Fitting a small helical binder to a lettuce adaptin-like protein

How can a small protein cover greasy helix surfaces while also satisfying the polar and charged side chains between them? That is the problem posed by this site on a clathrin/coatomer adaptor adaptin-like N-terminal domain-containing protein from Lactuca sativa.

Target sequence: MPYAALKAREYLDKPAIHETMVKVSAYLLGEYSHLLARRPGCSPKDIFVIIHEKLPTVSTPTISILLSTYAKILMHSQPPDPELQNQIWAIFSKYETCIDTEIQQRAVQLFIFNSTLAKILNF

Starting binder, with 73 residues and three helices: NEYQKEMDKIVDEFKKEVDEIFKKYKDGDISKEELKKKAQKAVSKRVNLAYRARVYNVFGNDPEALKVLIKLQ

The two are predicted to dock like this:
Amino acid sequence: MPYAALKAREYLDKPAIHETMVKVSAYLLGEYSHLLARRPGCSPKDIFVIIHEKLPTVSTPTISILLSTYAKILMHSQPPDPELQNQIWAIFSKYETCIDTEIQQRAVQLFIFNSTLAKILNF
Amino acid sequence: NEYQKEMDKIVDEFKKEVDEIFKKYKDGDISKEELKKKAQKAVSKRVNLAYRARVYNVFGNDPEALKVLIKLQ
């Protein structure tokens, strides 16, 4: 598991990555990247940035996986960097008006889950 | 539409779980630190459920991605 996540992180550095590998890498990093956080280039922000760079290149089903990965990044980085939190929440807000109803609902749900947790942890 | 109803149910169940955790705190059954830990578990469960449902659908429709995912795990 940690080895697979490390390979996924390294794969995303490649200039011509196929959408299949973006999809797999985003899943694995969402699940396991918190185990890599102490490594150079693997902070929560680093993981978010390298995945988010691929967003314009992928199809709608892969976007839904990316949104879920962003929610998991925030969930594992408590307390999160306020700037990273604002960036990810802005992305959720953007996709709440998406024509694709699966994406729209996912963005709404993930925002509810993350914002509720943030409120409780600051309690 | 069926998928939409299921997702709304997940949010409602989450809100009920959070309310129950706060009730236990107000009743003195759990500490503030236990409240935070239980809330983190509740959110993790819901994020993982939503994530897994979508992962199964997307990877089930992409045999090459599924093969790569299985091989790496």

Every structure and every shift in binding here comes from computation, not experiment. Each step modifies the parent, meaning the best design so far, and is compared with it. Substitutions are always in the binder, and the partners they contact belong to the target.

1. Q: What do p.Ser44Glu and p.Asn48Pro do in helix 2? A: The pair is predicted to be very harmful. In the parent, Ser44 touches target Met75 and Asn48 hydrogen-bonds to target Lys72; the variant cannot be placed reliably. Proline may disrupt the helix, although its effect is not isolated here.

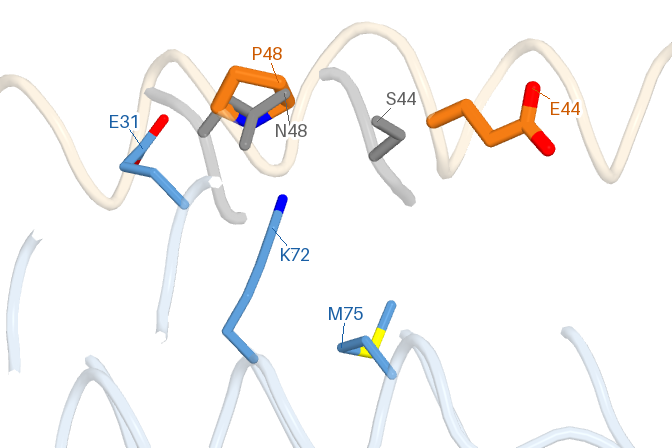
p.Asn48Pro and p.Ser44Glu, with old side chains gray, new ones orange, and target Glu31, Lys72 and Met75 blue. Each close-up shows one of several predicted models, with close polar atoms joined by dashes; the text follows the consensus of the predictions, so the two can differ.

2. Q: How does p.Ala50Ser fare in the same helix? A: It gives a better predicted binder, which becomes the parent. Ser50 keeps alanine's backbone hydrogen bond to target Arg106 and adds a side-chain bond, while binder Val11 gains contact with target Ile112. A small hydroxyl seems well suited to the neighboring arginine.

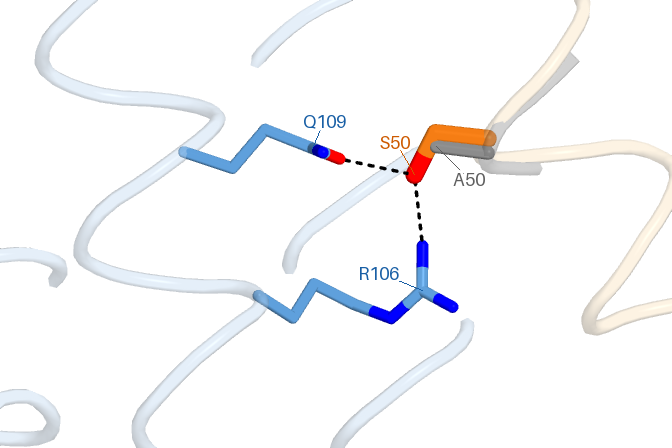
p.Ala50Ser beside target Arg106 and Gln109.

3. Q: What about p.Phe14Trp in helix 1? A: This is a far poorer predicted binder. Phe14 rests against target Ile112, Phe113 and Thr116, whereas the tryptophan variant has no dependable modelled position. The larger ring may be hard to accommodate in this particular parent.

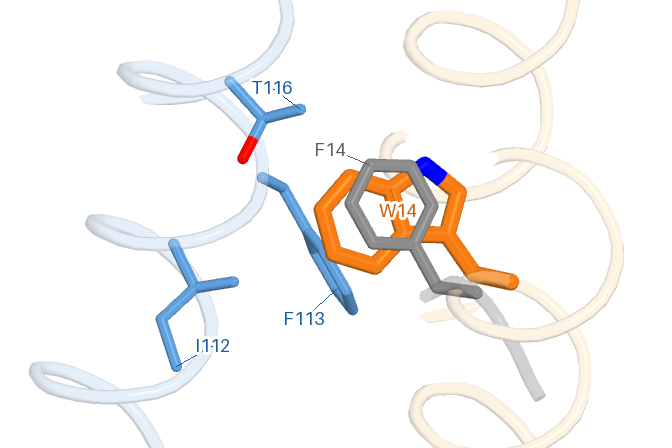
p.Phe14Trp laid onto the parent's pose, with target Ile112, Phe113 and Thr116.

4. Q: What follows from p.Met7Leu and p.Tyr25Gln, both in helix 1? A: They are predicted to be harmless but bring no gain, so the parent stays. Leu7 loses methionine's backbone hydrogen bond to target Gln109 while touching Gln105, Val108 and Gln109. Gln25 meets target Phe123 as tyrosine does, suggesting that this contact needs no ring.

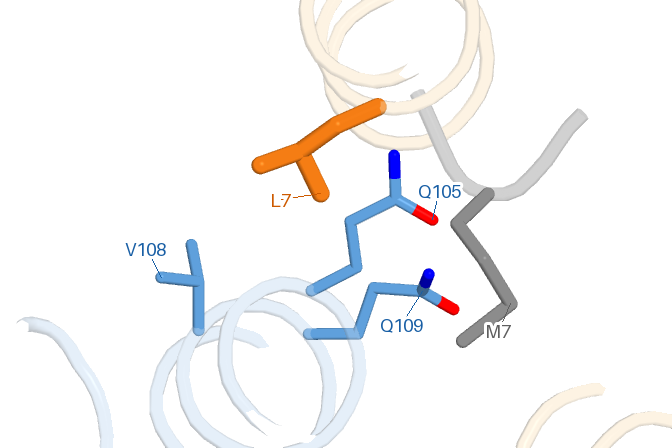
p.Met7Leu near target Gln105, Val108 and Gln109, with the old binder laid onto the new pose.

5. Q: How do p.Val11Ile in helix 1 and p.Lys32His in helix 2 perform? A: Together they are predicted to be very harmful. Val11 touches target Ile112, and Lys32 hydrogen-bonds to the backbone of target Phe123. With no trustworthy complex for the variant, crowding at position 11 and shorter reach at 32 both remain possible causes.

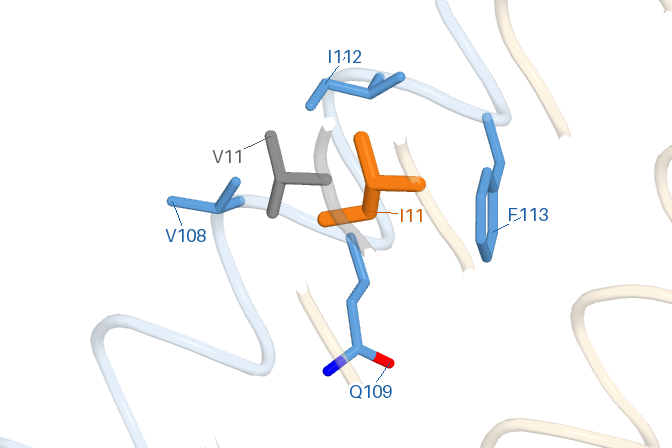
p.Val11Ile among target Val108, Gln109, Ile112 and Phe113.

6. Q: What happens with p.Arg54Gln in helix 2? A: It is predicted to be helpful and is carried forward. Arg54 forms a salt bridge with target Glu102 but lies near the positive Arg106. Gln54 gives up the bridge, keeps hydrogen bonding to target Ser64, adds bonds to its backbone and to Ser68, and touches Ile65. Less repulsion and a better polar fit probably outweigh the losses, which include binder Ser50's side-chain bond.

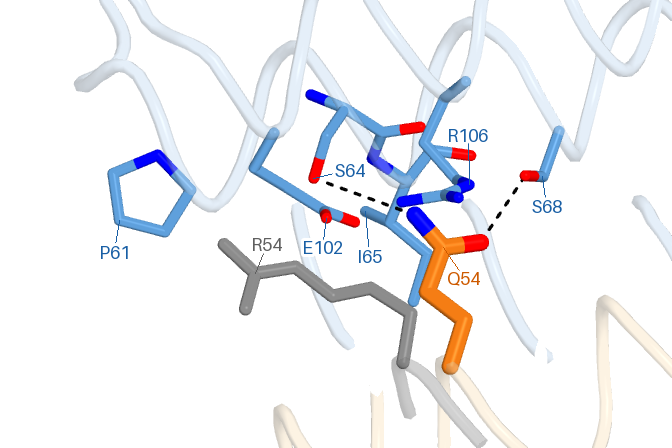
p.Arg54Gln with target Ser64, Ile65, Ser68, Glu102 and Arg106.

7. Q: And p.Gln4Met in helix 1 with p.Val43Thr in helix 2? A: The result is a better predicted binder and the new parent. Gln4's hydrogen bond to target Gln105 gives way to a backbone bond, with methionine lying along Thr101, Glu102 and Gln105. Thr43 keeps valine's contacts with target Phe113 and Leu117 and adds Met75. Broader packing at either position could be responsible.

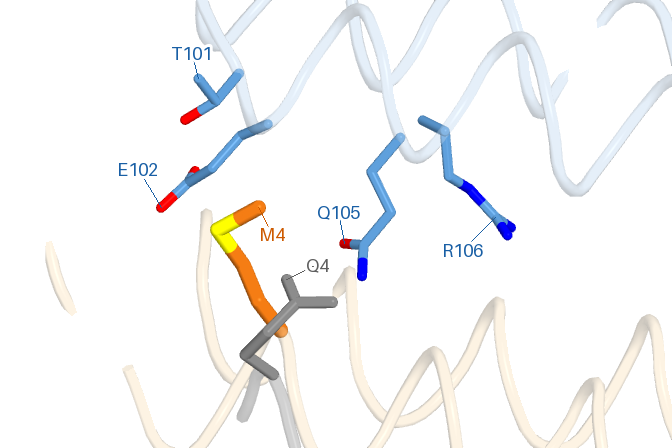
p.Gln4Met beside target Thr101, Glu102, Gln105 and Arg106.

8. Q: What comes of p.Asp8Ser, p.Phe22Leu, p.Thr43Gln and p.Val68Leu, spread over all three helices? A: They make a far poorer predicted binder. Ser8 lacks aspartate's hydrogen bond to target Gln105, Leu22 loses phenylalanine's contact with Ile120, and Gln43 no longer touches Met75. Leu68 reaches more of the target, but apparently cannot offset these losses.

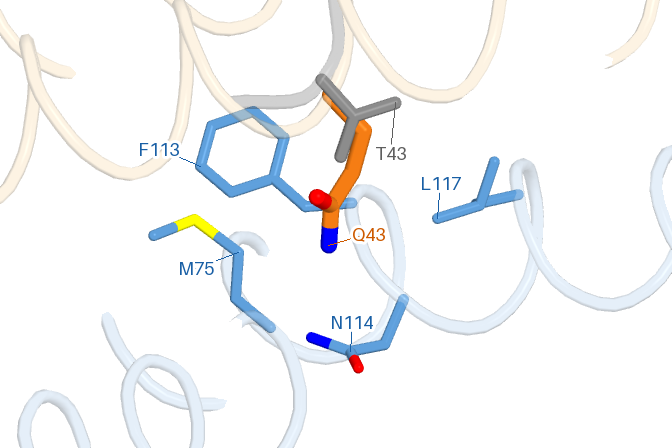
p.Thr43Gln with target Met75, Phe113, Asn114 and Leu117.

9. Q: What does p.Val68Leu do alone in helix 3? A: It is predicted to be harmless, and the parent is unchanged. Valine touches target Val24, while leucine also reaches Thr20 and Met21, to no evident benefit. This points to the other substitutions as the trouble in step 8.

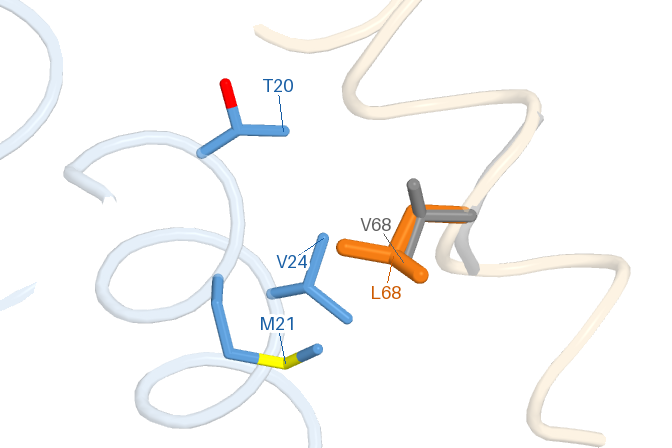
p.Val68Leu near target Thr20, Met21 and Val24.

10. Q: What if p.Met7Gln accompanies p.Val68Leu? A: This is about as good a predicted binder as the parent, and neither is kept. Gln7 retains the backbone hydrogen bond to target Gln109 but drops methionine's contact with Arg106. Leu68 again spreads onto target Thr20 and Met21. Both positions appear tolerant.

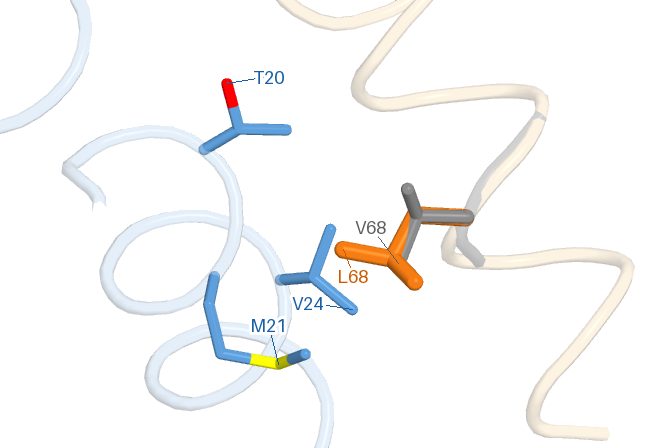
p.Val68Leu in the paired variant, with target Thr20, Met21 and Val24.

11. Q: How do the reversions p.Met4Gln and p.Ser50Ala fare? A: They are predicted to be harmful. Gln4 hydrogen-bonds to target Gln105 but lacks methionine's contacts with Thr101 and Glu102. Ala50 loses the bond to target Arg106, which serine makes again in this parent, and only grazes Phe113. This agrees with steps 2 and 7 without separating the two effects.

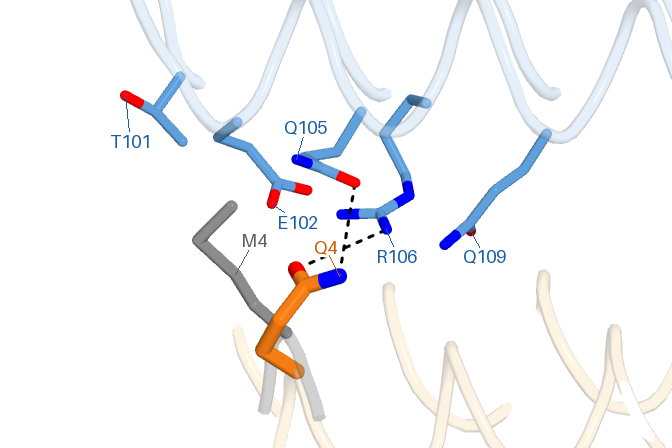
p.Met4Gln alongside target Thr101, Glu102 and Gln105.

12. Q: What is the effect of p.Phe22Tyr, p.Thr43Tyr, p.Val47Tyr and p.Glu64Asn? A: The variant is a poorer predicted binder. In helix 2, both tyrosines retain the old contacts and add hydrogen bonds, Tyr43 to target Asn114 and Tyr47 to the Ser68 backbone. However, Tyr22 only brushes target Ile120, and binder Tyr51 loses its bond to the target Tyr27 backbone. Position 64, in helix 3, stays peripheral. The added bulk may unsettle the surrounding fit.

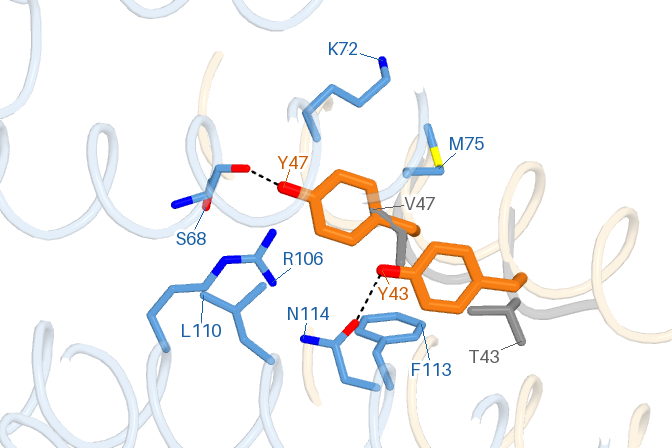
p.Val47Tyr and p.Thr43Tyr with target Ser68, Lys72, Met75, Phe113 and Asn114.

13. Q: What about p.Phe59Val, late in helix 2? A: This substitution is predicted to be harmful. The ring spans target Lys23, Val24 and Tyr27, whereas valine reaches only Lys23. Helix 3 picks up some contacts, but these probably cannot replace the ring's hydrophobic cover.

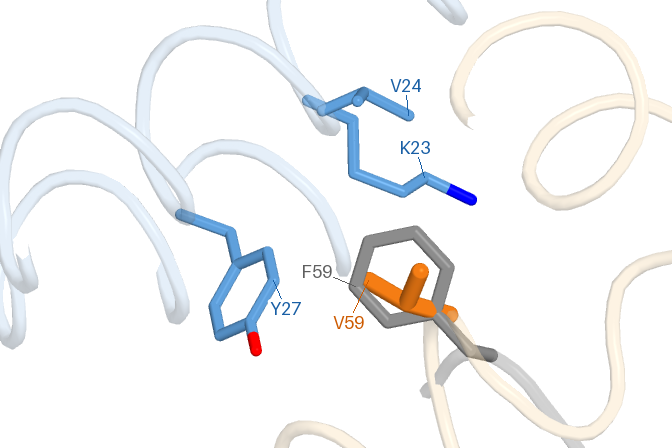
p.Phe59Val facing target Lys23, Val24 and Tyr27.

14. Q: How does p.Leu72Phe perform in helix 3? A: It is predicted to be neutral and is not adopted. Phenylalanine keeps leucine's contact with target Leu28 and adds Ala4, Lys7 and Met21, while binder Gln73 loses touch with Leu28. As in step 9, a wider footprint from this helix brings no clear advantage.

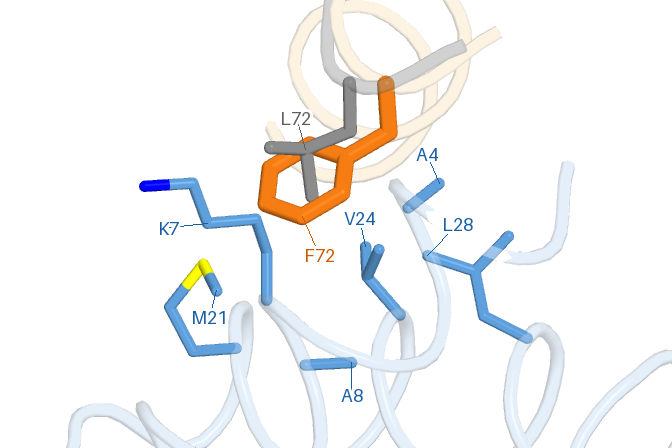
p.Leu72Phe among target Ala4, Lys7, Met21 and Leu28.

15. Q: What happens when p.Met7Gln, p.Phe14Trp and p.Val18Ile in helix 1 join p.Asn57His in helix 2? A: A better predicted binder results, and all four are kept. Gln7 now hydrogen-bonds to target Arg106, and Trp14 keeps phenylalanine's partners. Position 18 shifts from target Thr116 to Ile120, and His57 hydrogen-bonds to Glu102, which asparagine scarcely reaches. Given step 3, tryptophan seems to depend on its company, perhaps Ile18 one turn away, but no single substitution can take the credit.

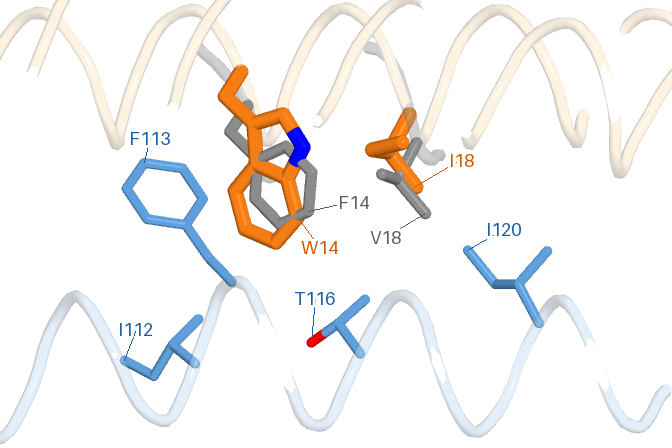
p.Phe14Trp and p.Val18Ile with target Ile112, Phe113, Thr116 and Ile120.

16. Q: What do p.Met4Gln and p.Trp14Tyr do in helix 1? A: The combination is predicted to be very harmful. In the parent, Met4 lies along target Thr101, Glu102 and Gln105, and Trp14 covers Ile112, Phe113 and Thr116. The variant's placement is too uncertain to interpret, though more polar side chains may suit these patches less well.

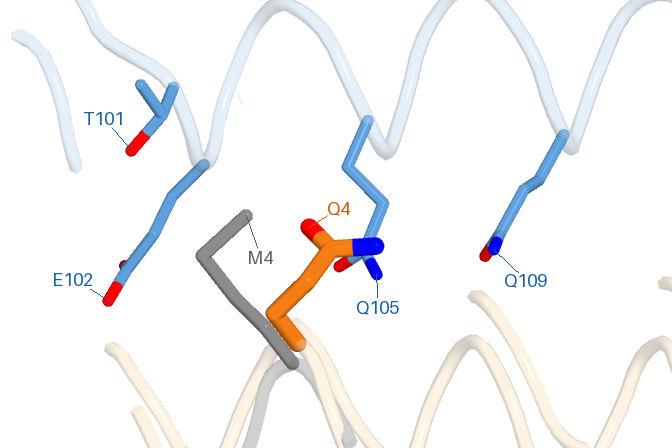
p.Met4Gln laid onto the parent's pose, near target Thr101, Glu102, Gln105 and Gln109.

17. Q: What follows from p.Arg46His and p.Val55Ala in helix 2? A: They are predicted to be helpful, and both enter the parent. His46 still touches target Phe113, Ala55 still touches Tyr27, and binder Tyr51 gains contact with target Gly30. Smaller side chains might let the helix settle, but the contacts hardly explain the gain.

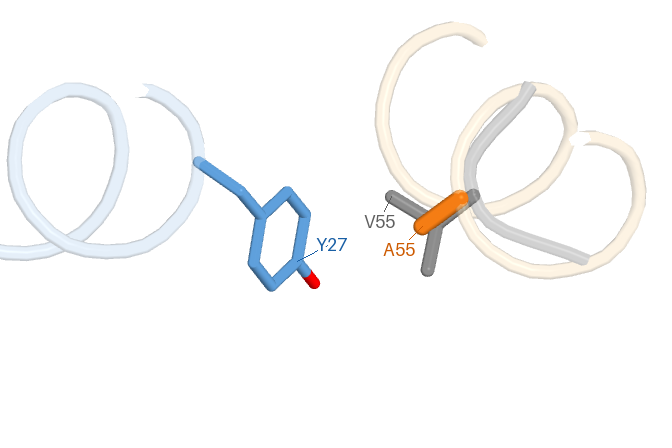
p.Val55Ala beside target Tyr27.

18. Q: How do p.Val11Thr, p.Gln40Met, p.Gln54Lys and p.Phe59Gly fare together? A: This is a far poorer predicted binder. Lys54 trades glutamine's hydrogen bonds for a salt bridge to target Glu102, and Gly59 loses the ring's contacts. Thr11 swaps packing for a hydrogen bond to target Gln109, while Met40 stays against Leu117. Steps 6 and 13 make positions 54 and 59 the likeliest culprits.

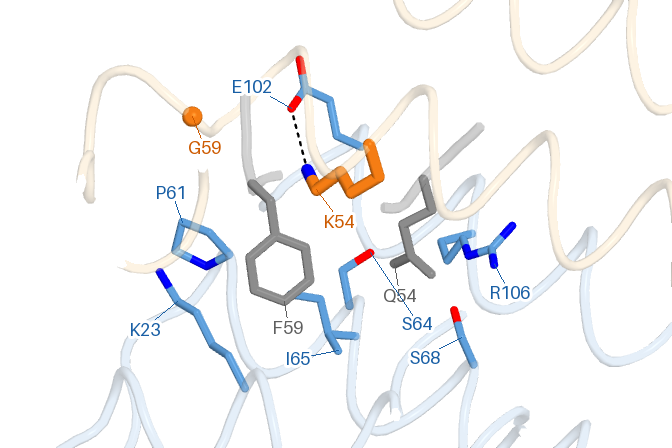
p.Gln54Lys and p.Phe59Gly with target Lys23, Ser64, Ser68, Glu102 and Arg106.

19. Q: What does p.Gln7Glu do in helix 1? A: It is predicted to be harmless, with no gain, so glutamine stays. Contact with target Gln105 gives way to a salt bridge with Arg106. The cost of stripping water from the charges may cancel their attraction.

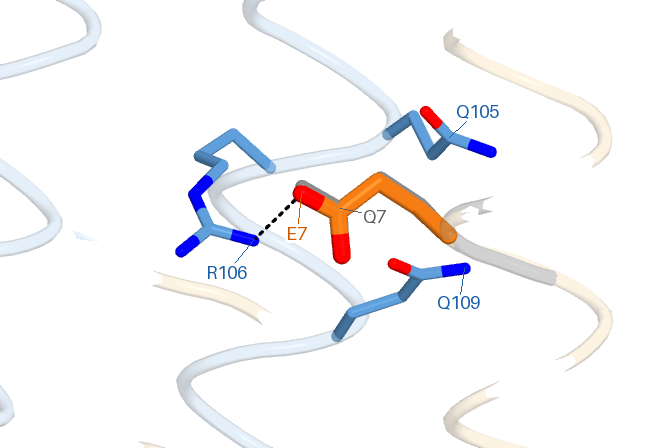
p.Gln7Glu near target Gln105, Arg106 and Gln109.

The best design comes from step 17. It is a far better predicted binder than the start, with a confidently modelled interface, and carries p.Gln4Met, p.Met7Gln, p.Phe14Trp, p.Val18Ile, p.Val43Thr, p.Arg46His, p.Ala50Ser, p.Arg54Gln, p.Val55Ala and p.Asn57His.

Final sequence: NEYMKEQDKIVDEWKKEIDEIFKKYKDGDISKEELKKKAQKATSKHVNLSYRAQAYHVFGNDPEALKVLIKLQ

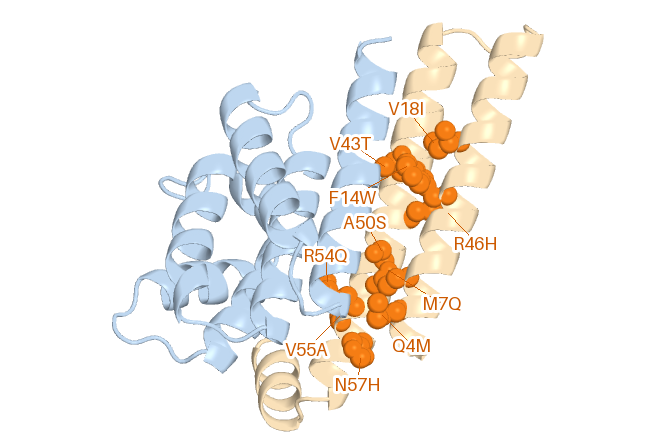
The final complex, with the target pale blue, the binder pale orange and side chains that differ from the start as orange spheres.

So what does this target want? The predictions favor hydrophobic cover on either side of a polar patch. Binder Phe59 spans target Lys23, Val24 and Tyr27, while binder Trp14, Ile18 and Phe22 follow the target helix from Ile112 to Ile120, although tryptophan is favored only with its accompanying substitutions. Compact binder Thr43 and Val47 meet target Met75 and Phe113, and designs with Met4 are favored over those with Gln4, though that exchange is never made alone.

At the polar patch, the predictions favor uncharged hydrogen-bonding side chains: binder Ser50 and Gln54 facing target Ser64, Ser68 and Arg106, and possibly binder His57 facing target Glu102. Binder positions 7, 25, 68 and 72 tolerate the alternatives tried. The predictions argue against a positive charge at 54 or a small residue at 59 and, less certainly, against proline at 48 or bulky rings at 43 and 47. Extra contacts or a new salt bridge do not by themselves make a better predicted binder.